# Designing a minibinder against a DUF3299 domain-containing protein

A phenylalanine set between two nearby cysteines in a loop marks this site on a DUF3299 domain-containing protein from Flavobacteriaceae. The binder is a three-helix design of 67 residues. All structures and binding effects described here are computed; none has been measured.

Target sequence: MGKSFFIFLFVTFICTFTMAQEQLTWRDFADVDFAPVYNEEYGVSFLMPTFGKKIRLFRGKQVSIKGYFLDISGSGEVFLVSQNPMASCFFCGAAGPETIIEVNFKEHPPFRTDQVVTITGVLELNRNNVDHCNYILKEATGELVN

Starting binder: QKKKKRKKKIKEGIRAFREAAEKGTKEDAREVFLAFLQSLADDDDDDDDNPKAALIFIRIFLDFLAQ

In silico complex, binder last:
Amino acid sequence: MGKSFFIFLFVTFICTFTMAQEQLTWRDFADVDFAPVYNEEYGVSFLMPTFGKKIRLFRGKQVSIKGYFLDISGSGEVFLVSQNPMASCFFCGAAGPETIIEVNFKEHPPFRTDQVVTITGVLELNRNNVDHCNYILKEATGELVN
Amino acid sequence: QKKKKRKKKIKEGIRAFREAAEKGTKEDAREVFLAFLQSLADDDDDDDDNPKAALIFIRIFLDFLAQ
């Protein structure tokens, strides 16, 4: 009885740790340096990321972040979560590539631009593909924070 | 062909955006950015490429704001 009880508790404890998601802040996503790299295809330089040690620990992990929901095109095709709201300071110079996360939802989201949400998803760190944001949450879900 | 059309749309957007940013205000550049996104939403011809074009232009705009 005692040995089987401890083995059961140990297995349960391990499974609990492996299922925990990490709540991140925008400070965590600021763990990145940028350098301009010229792109001949588009004739413009892109800020290319070098991800820091701390944020790299979350690559491929389920994480959550609180921010402003953006349906940036208004067409329901491109979704972001932003440190800054669209209505006030998004375009006033507080925004940068580290303040925006591309969100790939499991199902079409019911949110509107500038609602405050907590988004949960699998973190992808995109260094090289200019067709996507540097930070991506895949298989994502969200909840209103209000 | 879809790649060439997407590249052309993005280059046209960059040109308009750069002119607005150079000659106008950040608000003028914002208006060009939003108009470009609206033009992608109205384009029925290449639905699969429009989200990629939007994401590229979002990156260009964010890089502009970061400077």
């Amino acid at each position: 009885m005692g040995k089987s009880f401890f083995i059961f508790l140990f297995v349960t404890f391990i499974c609990t740790f492996t299922m925990a998601q990490e709540q991140l802040t925008w400070r965590d996503f600021a763990d990145v340096d940028f350098a301009p790299v010229y792109n001949e295809e588009y004739g413009v330089s892109f800020l290319m990321p070098t991800f820091g040690k701390k944020i790299r620990l979350f690559r491929g992990k389920q994480v959550s972040i609180k921010g402003y929901f953006l349906d940036i095109s208004g067409s329901g095709e491109v979704f972001l979560v932003s440190q800054n709201p669209m209505a006030s300071c998004f375009f006033c110079g507080a925004a940068g590539p580290e303040t925006i996360i591309e969100v790939n939802f499991k199902e079409h989201p019911p949110f509107r631009t500038d609602q405050v949400v907590t988004i949960t998803g699998v973190l992808e760190l995109n260094r090289n593909n200019v067709d996507h944001c540097n930070y991506i949450l895949k298989e994502a879900t969200g909840e209103l924070v209000n | 062909q879809k790649k060439k059309k997407r590249k052309k749309k993005i280059k046209e957007g960059i040109r308009a955006f750069r002119e607005a940013a150079e000659k106008g205000t950040k608000e003028d550049a914002r208006e060009v950015f939003l108009a470009f996104l609206q033009s992608l939403a109205d384009d029925d011809d290449d639905d699969d490429d429009n989200p990629k074009a939007a994401l590229i232009f979002i990156r260009i705009f964010l890089d502009f704001l970061a400077q």

Initially, binder helix 1 lies against target Glu41, Tyr42 and Val44, and helix 2 against Ile72 and Phe91. Helix 3 spans the strand containing Phe46 and the loops containing Pro97 and His132. Each step is compared with the parent, the best design so far. Replacements are always in the binder, and the residues they contact belong to the target.

## Step 1

The replacements p.Ile56Arg and p.Arg59Gly alter helix 3. Ile56 packs against target Tyr42, Phe46 and Asp131. Arg59 lies against Phe46, Val130, His132 and Cys133, and hydrogen-bonds to the backbone of Leu47, Asn129 and His132.

Predicted binding is greatly reduced, and the parent stays. The variant cannot be placed reliably, so its contacts are unknown. Glycine has no side chain to supply those bonds and may loosen the helix, although Arg56 could also contribute.

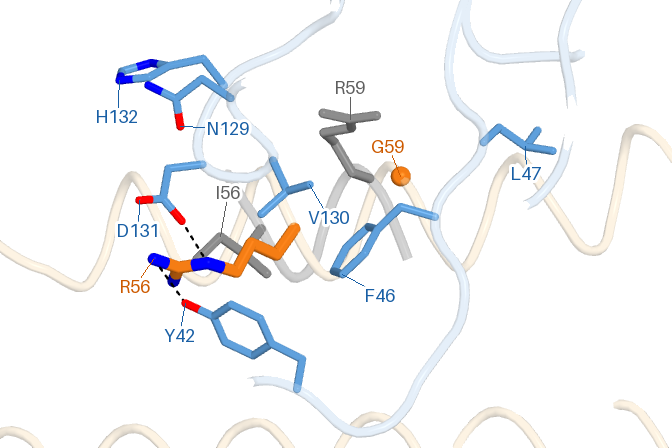
Replacements p.Ile56Arg and p.Arg59Gly near target Tyr42, Phe46 and His132, with old side chains gray, new ones orange and target residues blue. Throughout, dashed lines are the polar contacts of just the one model drawn; some don't hold up in repeat predictions, and the text doesn't count them.

## Step 2

Here p.Lys26Leu accompanies p.Arg59Trp and p.Leu62Tyr. Lys26 has no lasting contact, Arg59 makes its three backbone bonds, and Leu62 rests on target Phe90, Gly96, Pro97 and Ile100.

The variant is a poorer predicted binder and is discarded. Leu26 stays clear of the target, while Tyr62 reaches Phe91 and Ala95 but leaves Phe90. Trp59 packs against Phe46, Met48, Val130 and Asn134 without hydrogen bonding, suggesting that aromatic bulk cannot substitute for arginine's donors.

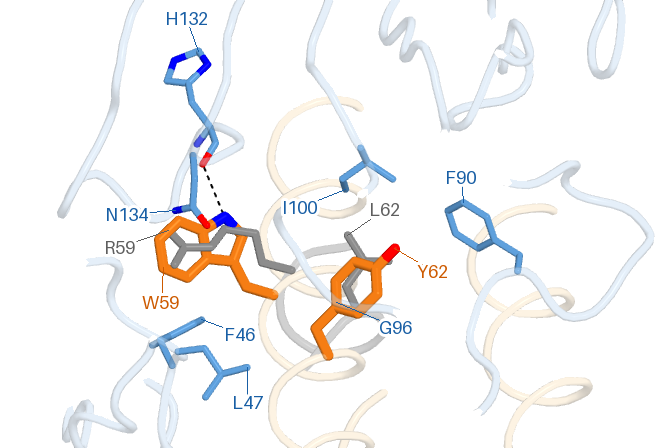
Replacements p.Arg59Trp and p.Leu62Tyr near target Phe46, Leu47 and Ile100.

## Step 3

This step combines p.Ile10Val, p.Lys11Arg and p.Leu55Arg. In helix 1, Ile10 touches target Tyr42 and Lys11 grazes Glu41 and Tyr42. In helix 3, Leu55 meets Val78, Glu102 and His132.

Predicted affinity increases, and all three are carried forward. Val10 retains Tyr42, and Arg11 bonds to the backbone of Glu40 and Glu41. Arg55 forms a salt bridge with Glu102 and hydrogen bonds with His132 and the Asp131 backbone. Both arginines plausibly help by offering donors to acidic surroundings, but their shares cannot be separated.

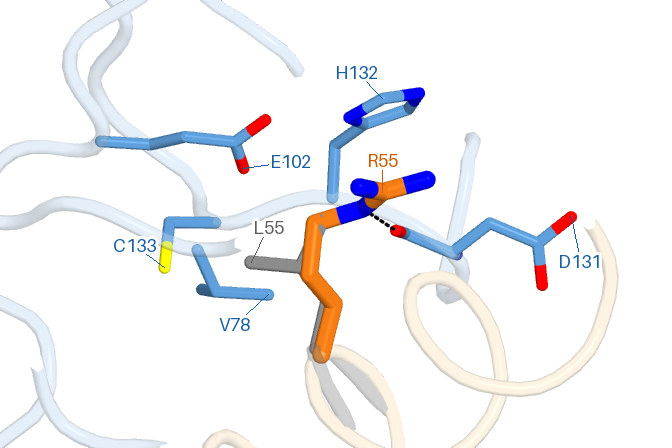
Replacement p.Leu55Arg beside target Glu102, Asp131 and His132.

## Step 4

The next replacements are p.Arg30Asp and p.Phe33Leu in helix 2, with p.Leu62Met. Arg30 touches target Phe91, Phe33 has no persistent partner, and Leu62 covers Gly96, Pro97 and Ile100.

Predicted binding is reduced, so the parent remains. Asp30 adds a bond to the Phe90 backbone, Leu33 stays unengaged, and Met62 additionally reaches Phe90 and Ala95. These contacts do not explain the decline.

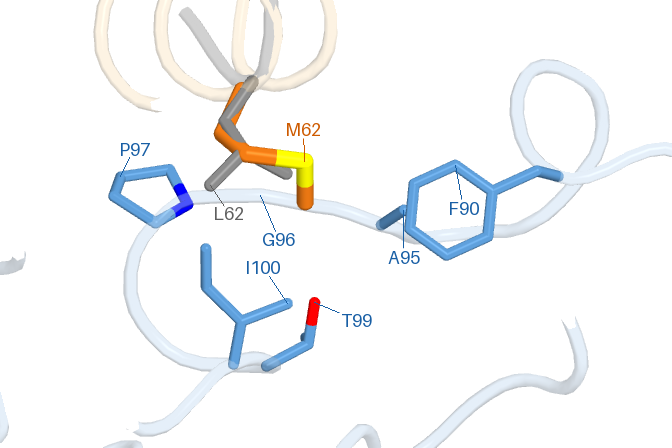
Replacement p.Leu62Met among target Phe90, Ala95, Pro97 and Ile100.

## Step 5

Three arginines change through p.Arg11Phe, p.Arg55Ile and p.Arg59Glu. They bond, respectively, to the target backbone around Glu41, to Glu102 and the His132 loop, and to that loop and Leu47.

The combination is predicted to destabilize the complex severely and is dropped. Phe11 still touches Tyr42, Ile55 touches Val78 and His132, and Glu59 touches Phe46 and Val130. Every polar bond from these positions disappears, however, and glutamate probably sits poorly among backbone carbonyls.

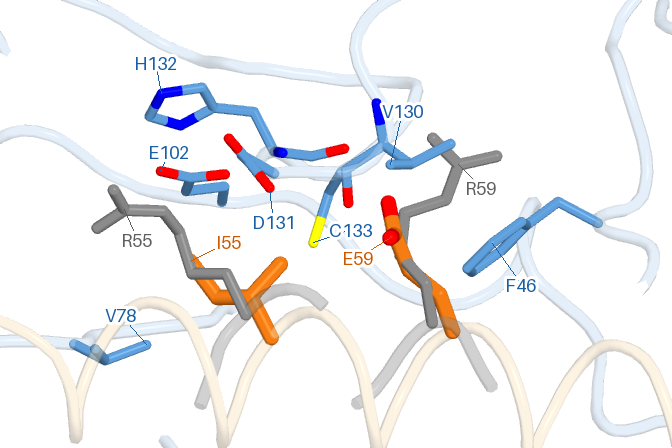
Replacements p.Arg59Glu and p.Arg55Ile near target Phe46, Glu102 and His132.

## Step 6

In this step p.Leu37Ile joins p.Pro51His and p.Leu62Asp. Leu37 contacts target Ile72 and Ser73, Pro51 contacts Glu77, and Leu62 sits on the Pro97 and Ile100 patch.

Predicted affinity decreases sharply, leaving the parent in place. No dependable pose emerges. Burying aspartate against a nonpolar patch is a likely cost, though the other replacements may matter too.

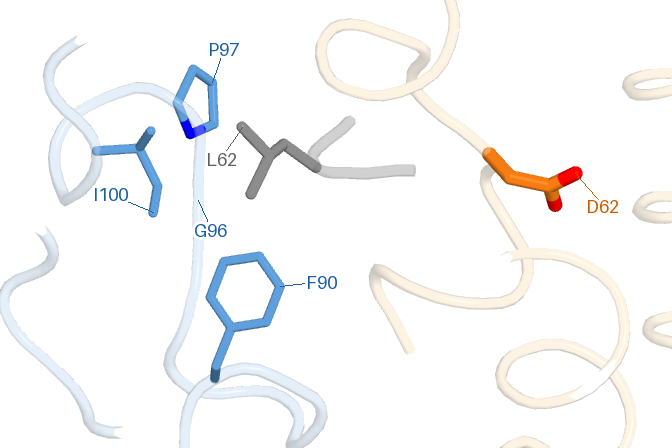
Replacement p.Leu62Asp, overlaid on the parent's pose, near target Phe90, Pro97 and Ile100.

## Step 7

The pair p.Lys7Ile and p.Asp63Thr affects helices 1 and 3. Lys7 packs against target Glu41 and Tyr42, while Asp63 touches Leu47 and bonds to its backbone.

This better predicted binder becomes the parent. Both new residues keep the same partners, and binder Ile60 gains contact with Val44. Threonine may preserve the bond without the cost of partly burying a charge, and isoleucine may suit the tyrosine ring; neither is tested alone.

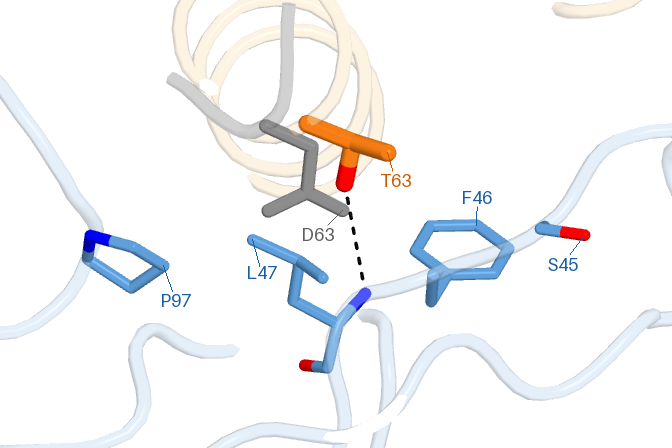
Replacement p.Asp63Thr beside target Ser45, Phe46 and Leu47.

## Step 8

Now p.Arg30Ile, p.Arg55Ser and p.Arg59Phe are combined. Arg30 touches target Phe90, Arg55 pairs with Glu102, and both Arg55 and Arg59 bond to the His132 loop.

A much poorer predicted binder results and is set aside. Its position on the target is uncertain. Serine is probably too short to reach Glu102, and the phenylalanine ring cannot donate conventional hydrogen bonds.

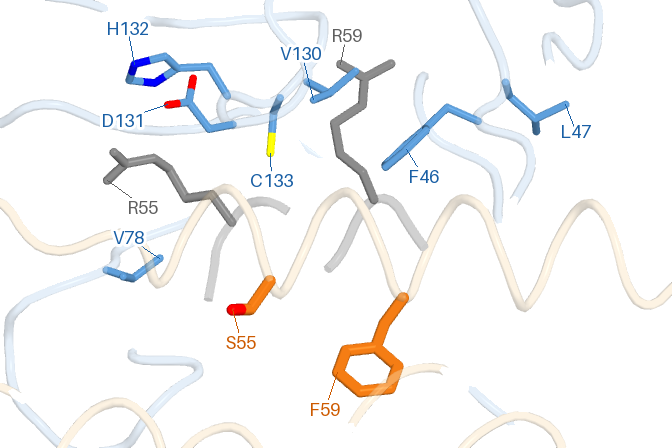
Replacements p.Arg59Phe and p.Arg55Ser, overlaid on the parent's pose, near target Phe46, Asp131 and His132.

## Step 9

Helix 1 receives p.Val10Phe and p.Arg11Tyr. Both original residues touch target Tyr42, and Arg11 also bonds to the backbone of Glu40 and Glu41.

Predicted binding is reduced, and neither is kept. Both rings contact Tyr42, but the backbone bonds vanish. Binder Lys3 also loses its Glu41 salt bridge and Ile7 its packing, suggesting that the helix is displaced.

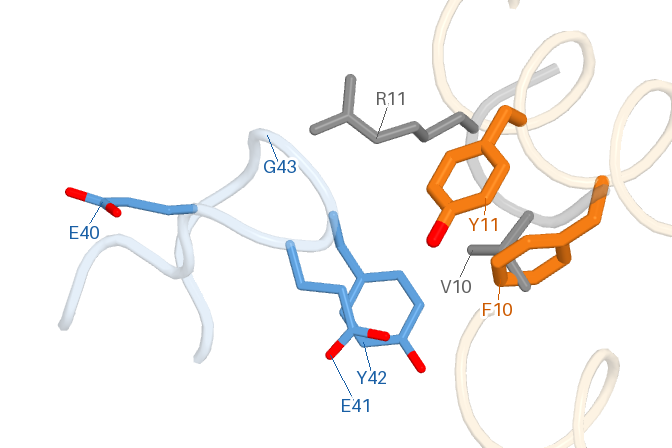
Replacements p.Arg11Tyr and p.Val10Phe beside target Glu40, Glu41 and Tyr42.

## Step 10

With p.Arg59Gln and p.Leu62Thr, two helix 3 side chains shorten. Arg59 links target Leu47 to the His132 loop, and Leu62 touches Pro97 and Ile100.

Predicted affinity decreases, and the parent stands. Gln59 merely packs against Phe46 and Cys133, Thr62 reaches only Pro97, and binder Thr63 loses its Leu47 bond. Both replacements seem to lack the necessary reach.

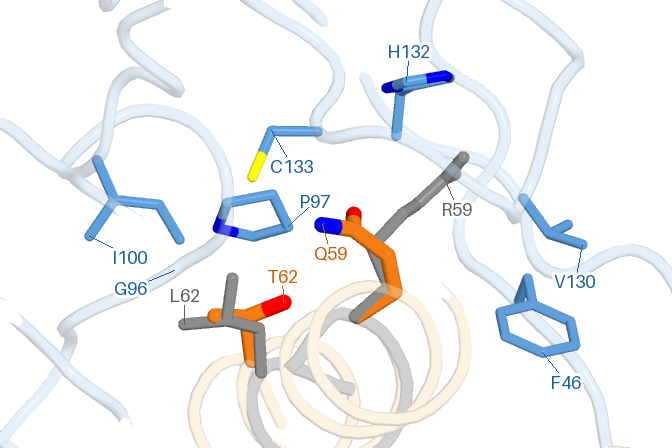
Replacements p.Arg59Gln and p.Leu62Thr near target Phe46, Pro97 and Cys133.

## Step 11

The same positions receive p.Arg59Lys and p.Leu62His, starting again from arginine's three backbone bonds and leucine's contacts with target Pro97 and Ile100.

Predicted binding is strongly reduced, and the pair is rejected. Lys59 bonds to Asn129 and His132 but misses Leu47, so charge alone may not replace the broad guanidinium group. His62 touches Gly96, Pro97 and Ile100, perhaps at the cost of burying a polar ring.

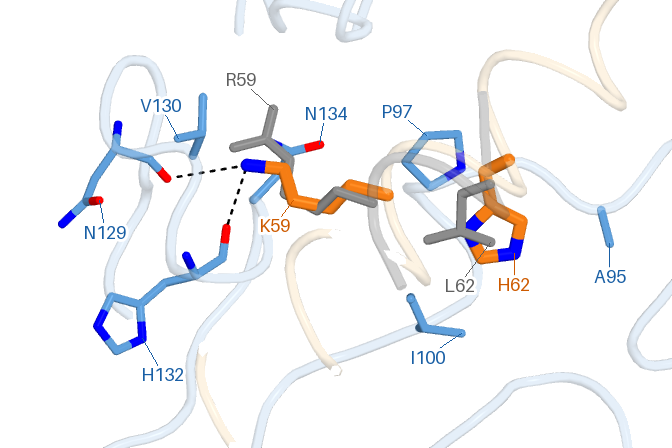
Replacements p.Arg59Lys and p.Leu62His near target Pro97, Asn129 and His132.

## Step 12

This variant carries p.Lys3Asn, p.Arg11Leu and p.Arg30Met. Lys3 forms a salt bridge with target Glu41, Arg11 engages Glu40 through Tyr42, and Arg30 touches Phe90.

Predicted affinity decreases substantially; the parent is retained. Asn3 hydrogen-bonds to Glu41, Leu11 only brushes Val44, and Met30 meets Ala87 and Phe91. Binder Val10 leaves Tyr42 and Ile14 leaves Val44, suggesting that helix 1 shifts without its two charged anchors.

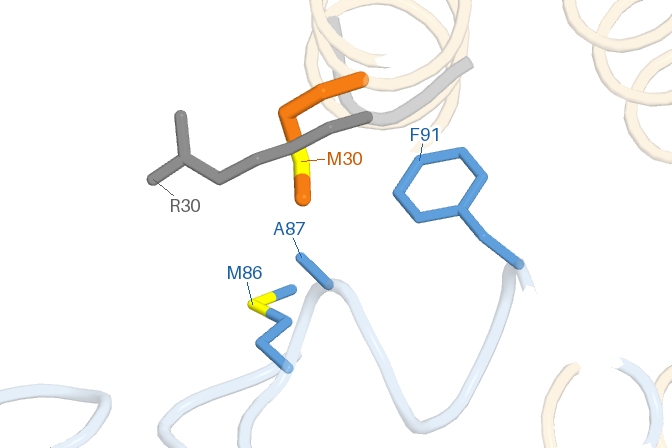
Replacement p.Arg30Met, with the parent overlaid on the new pose, near target Met86, Ala87 and Phe91.

## Step 13

The replacements are p.Arg30Ala, p.Asp45Gly and p.Ile56Ser. Arg30 touches target Phe90, Asp45 occupies a binder loop without stable contacts, and Ile56 packs against Tyr42, Phe46 and Asp131.

Together they are predicted to stabilize the complex, giving a new parent. Ala30 touches Phe91, and Gly45 remains unengaged. Ser56 hydrogen-bonds to Tyr42, Asp131 and the Val130 backbone. A small hydroxyl plausibly satisfies polar groups that isoleucine only covers, although its effect is not isolated.

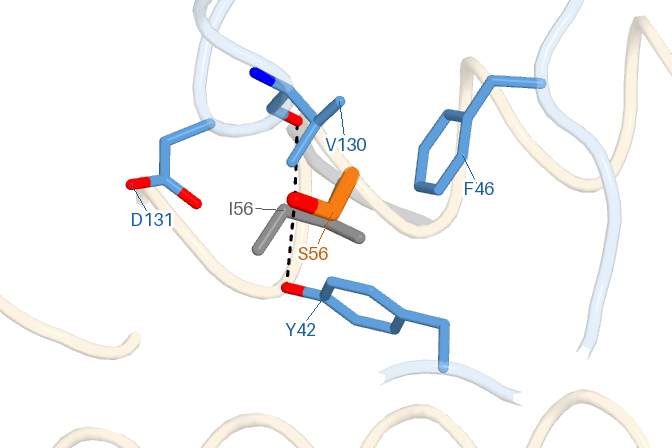
Replacement p.Ile56Ser among target Tyr42, Val130 and Asp131.

## Step 14

Here p.Val10Ala, p.Lys52Val and p.Ile58Leu alter residues touching target Tyr42, Asp131 and Ile72, respectively.

The variant is a far poorer predicted binder and is not adopted. Ala10 and Val52 keep their partners, whereas Leu58 trades Ile72 for Leu80 and Ile100. Binder Ser56 loses its Val130 bond. Altered seating of helix 3, or lost charge near Asp131, may contribute, but the contacts hardly explain so large an effect.

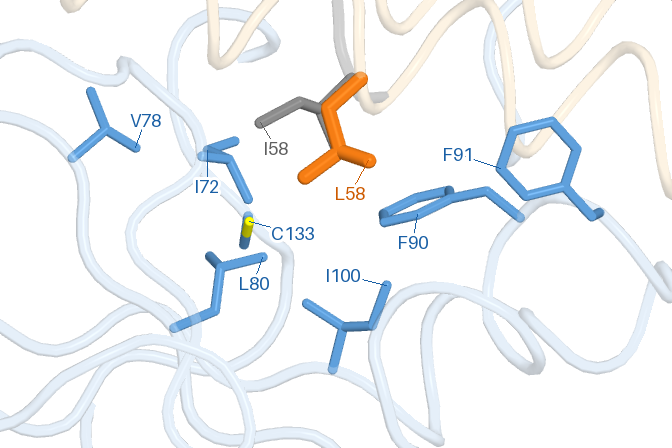
Replacement p.Ile58Leu near target Ile72, Leu80 and Ile100.

## Step 15

This step introduces p.Arg6His, p.Phe33Thr and p.Thr63Phe. Arg6 forms a salt bridge with target Asp131, Phe33 touches Phe91, and Thr63 lies along Ser45 to Leu47, bonding to the Leu47 backbone.

Predicted binding is greatly reduced, so the parent persists. His6 hydrogen-bonds to Tyr42 and Asp131 without a salt bridge, and Thr33 loses Phe91. Phe63 packs against Pro36, Ser45 and Leu47 but cannot make the backbone bond. Losses on all three helices probably add up.

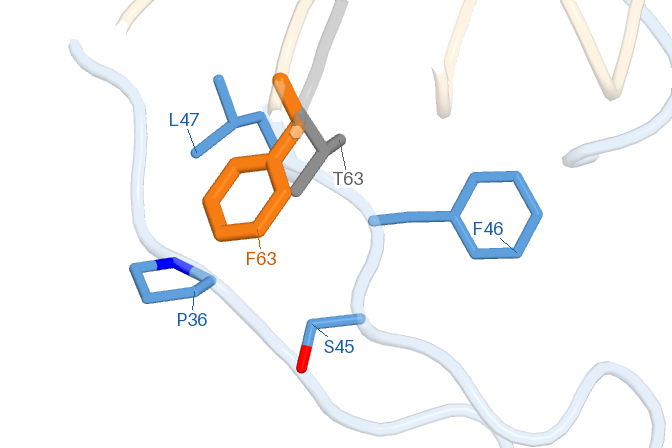
Replacement p.Thr63Phe near target Pro36, Ser45 and Leu47.

## Step 16

The replacements p.Arg18Val, p.Leu34Ile and p.Gln38Tyr affect helices 1 and 2. Arg18 skims target Val44, Leu34 touches Met86 and Phe91, and Gln38 touches Ser73.

Predicted binding is essentially unchanged, and the parent is kept. Val18 makes no regular contact, while Ile34 and Tyr38 retain their partners, suggesting tolerant positions. Binder Arg59 loses its Leu47 bond, so that bond alone may be dispensable.

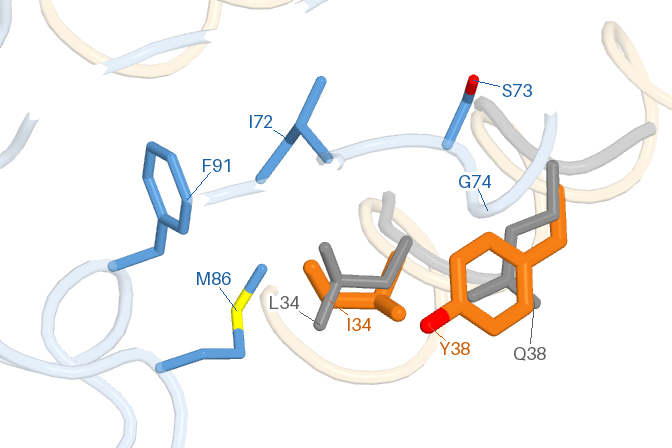
Replacements p.Leu34Ile and p.Gln38Tyr near target Ser73, Met86 and Phe91.

## The resulting design and the target's preferences

The best design comes from step 13 and includes the replacements from steps 3 and 7. It is a far better predicted binder than the starting design, with a confidently modelled interface.

Final binder: QKKKKRIKKVREGIRAFREAAEKGTKEDAAEVFLAFLQSLADDDGDDDDNPKAARSFIRIFLTFLAQ

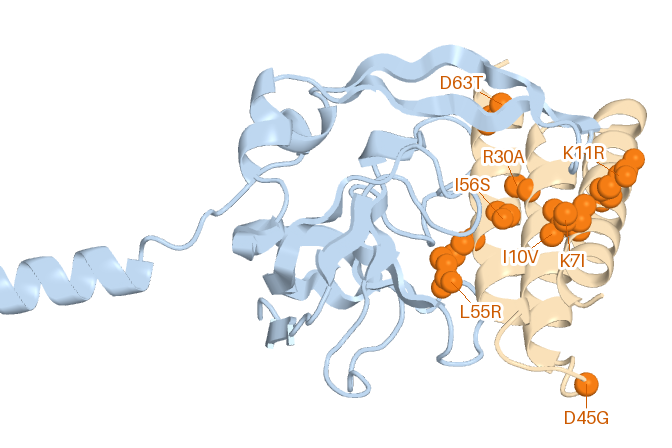
The final complex, with the target pale blue, the binder pale orange and side chains differing from the start as orange spheres.

Because replacements come in groups, preferences at single positions are inferences. The predictions favor a helix 3 rich in hydrogen-bond donors: Arg55 for target Glu102, Arg59 for the backbone around His132, Ser56 between Tyr42 and Asp131, and Thr63 at the Leu47 backbone. Beside these, they favor aliphatic Ile58 against Ile72 and Leu62 against Pro97 and Ile100.

On helix 1, the favored arrangement surrounds target Tyr42 with Ile7, Val10 and Arg11, while Lys3 and Arg6 pair with Glu41 and Asp131. Target Phe91 is covered by nonpolar binder residues, including Ala30, Phe33, Leu34 and Phe61.

The predictions discourage replacing Arg59 or Leu62, since every such variant binds less well in the models. They also argue against nonpolar or aromatic residues at binder position 11, and against trading the polar bonds at 55 and 63 for packing alone.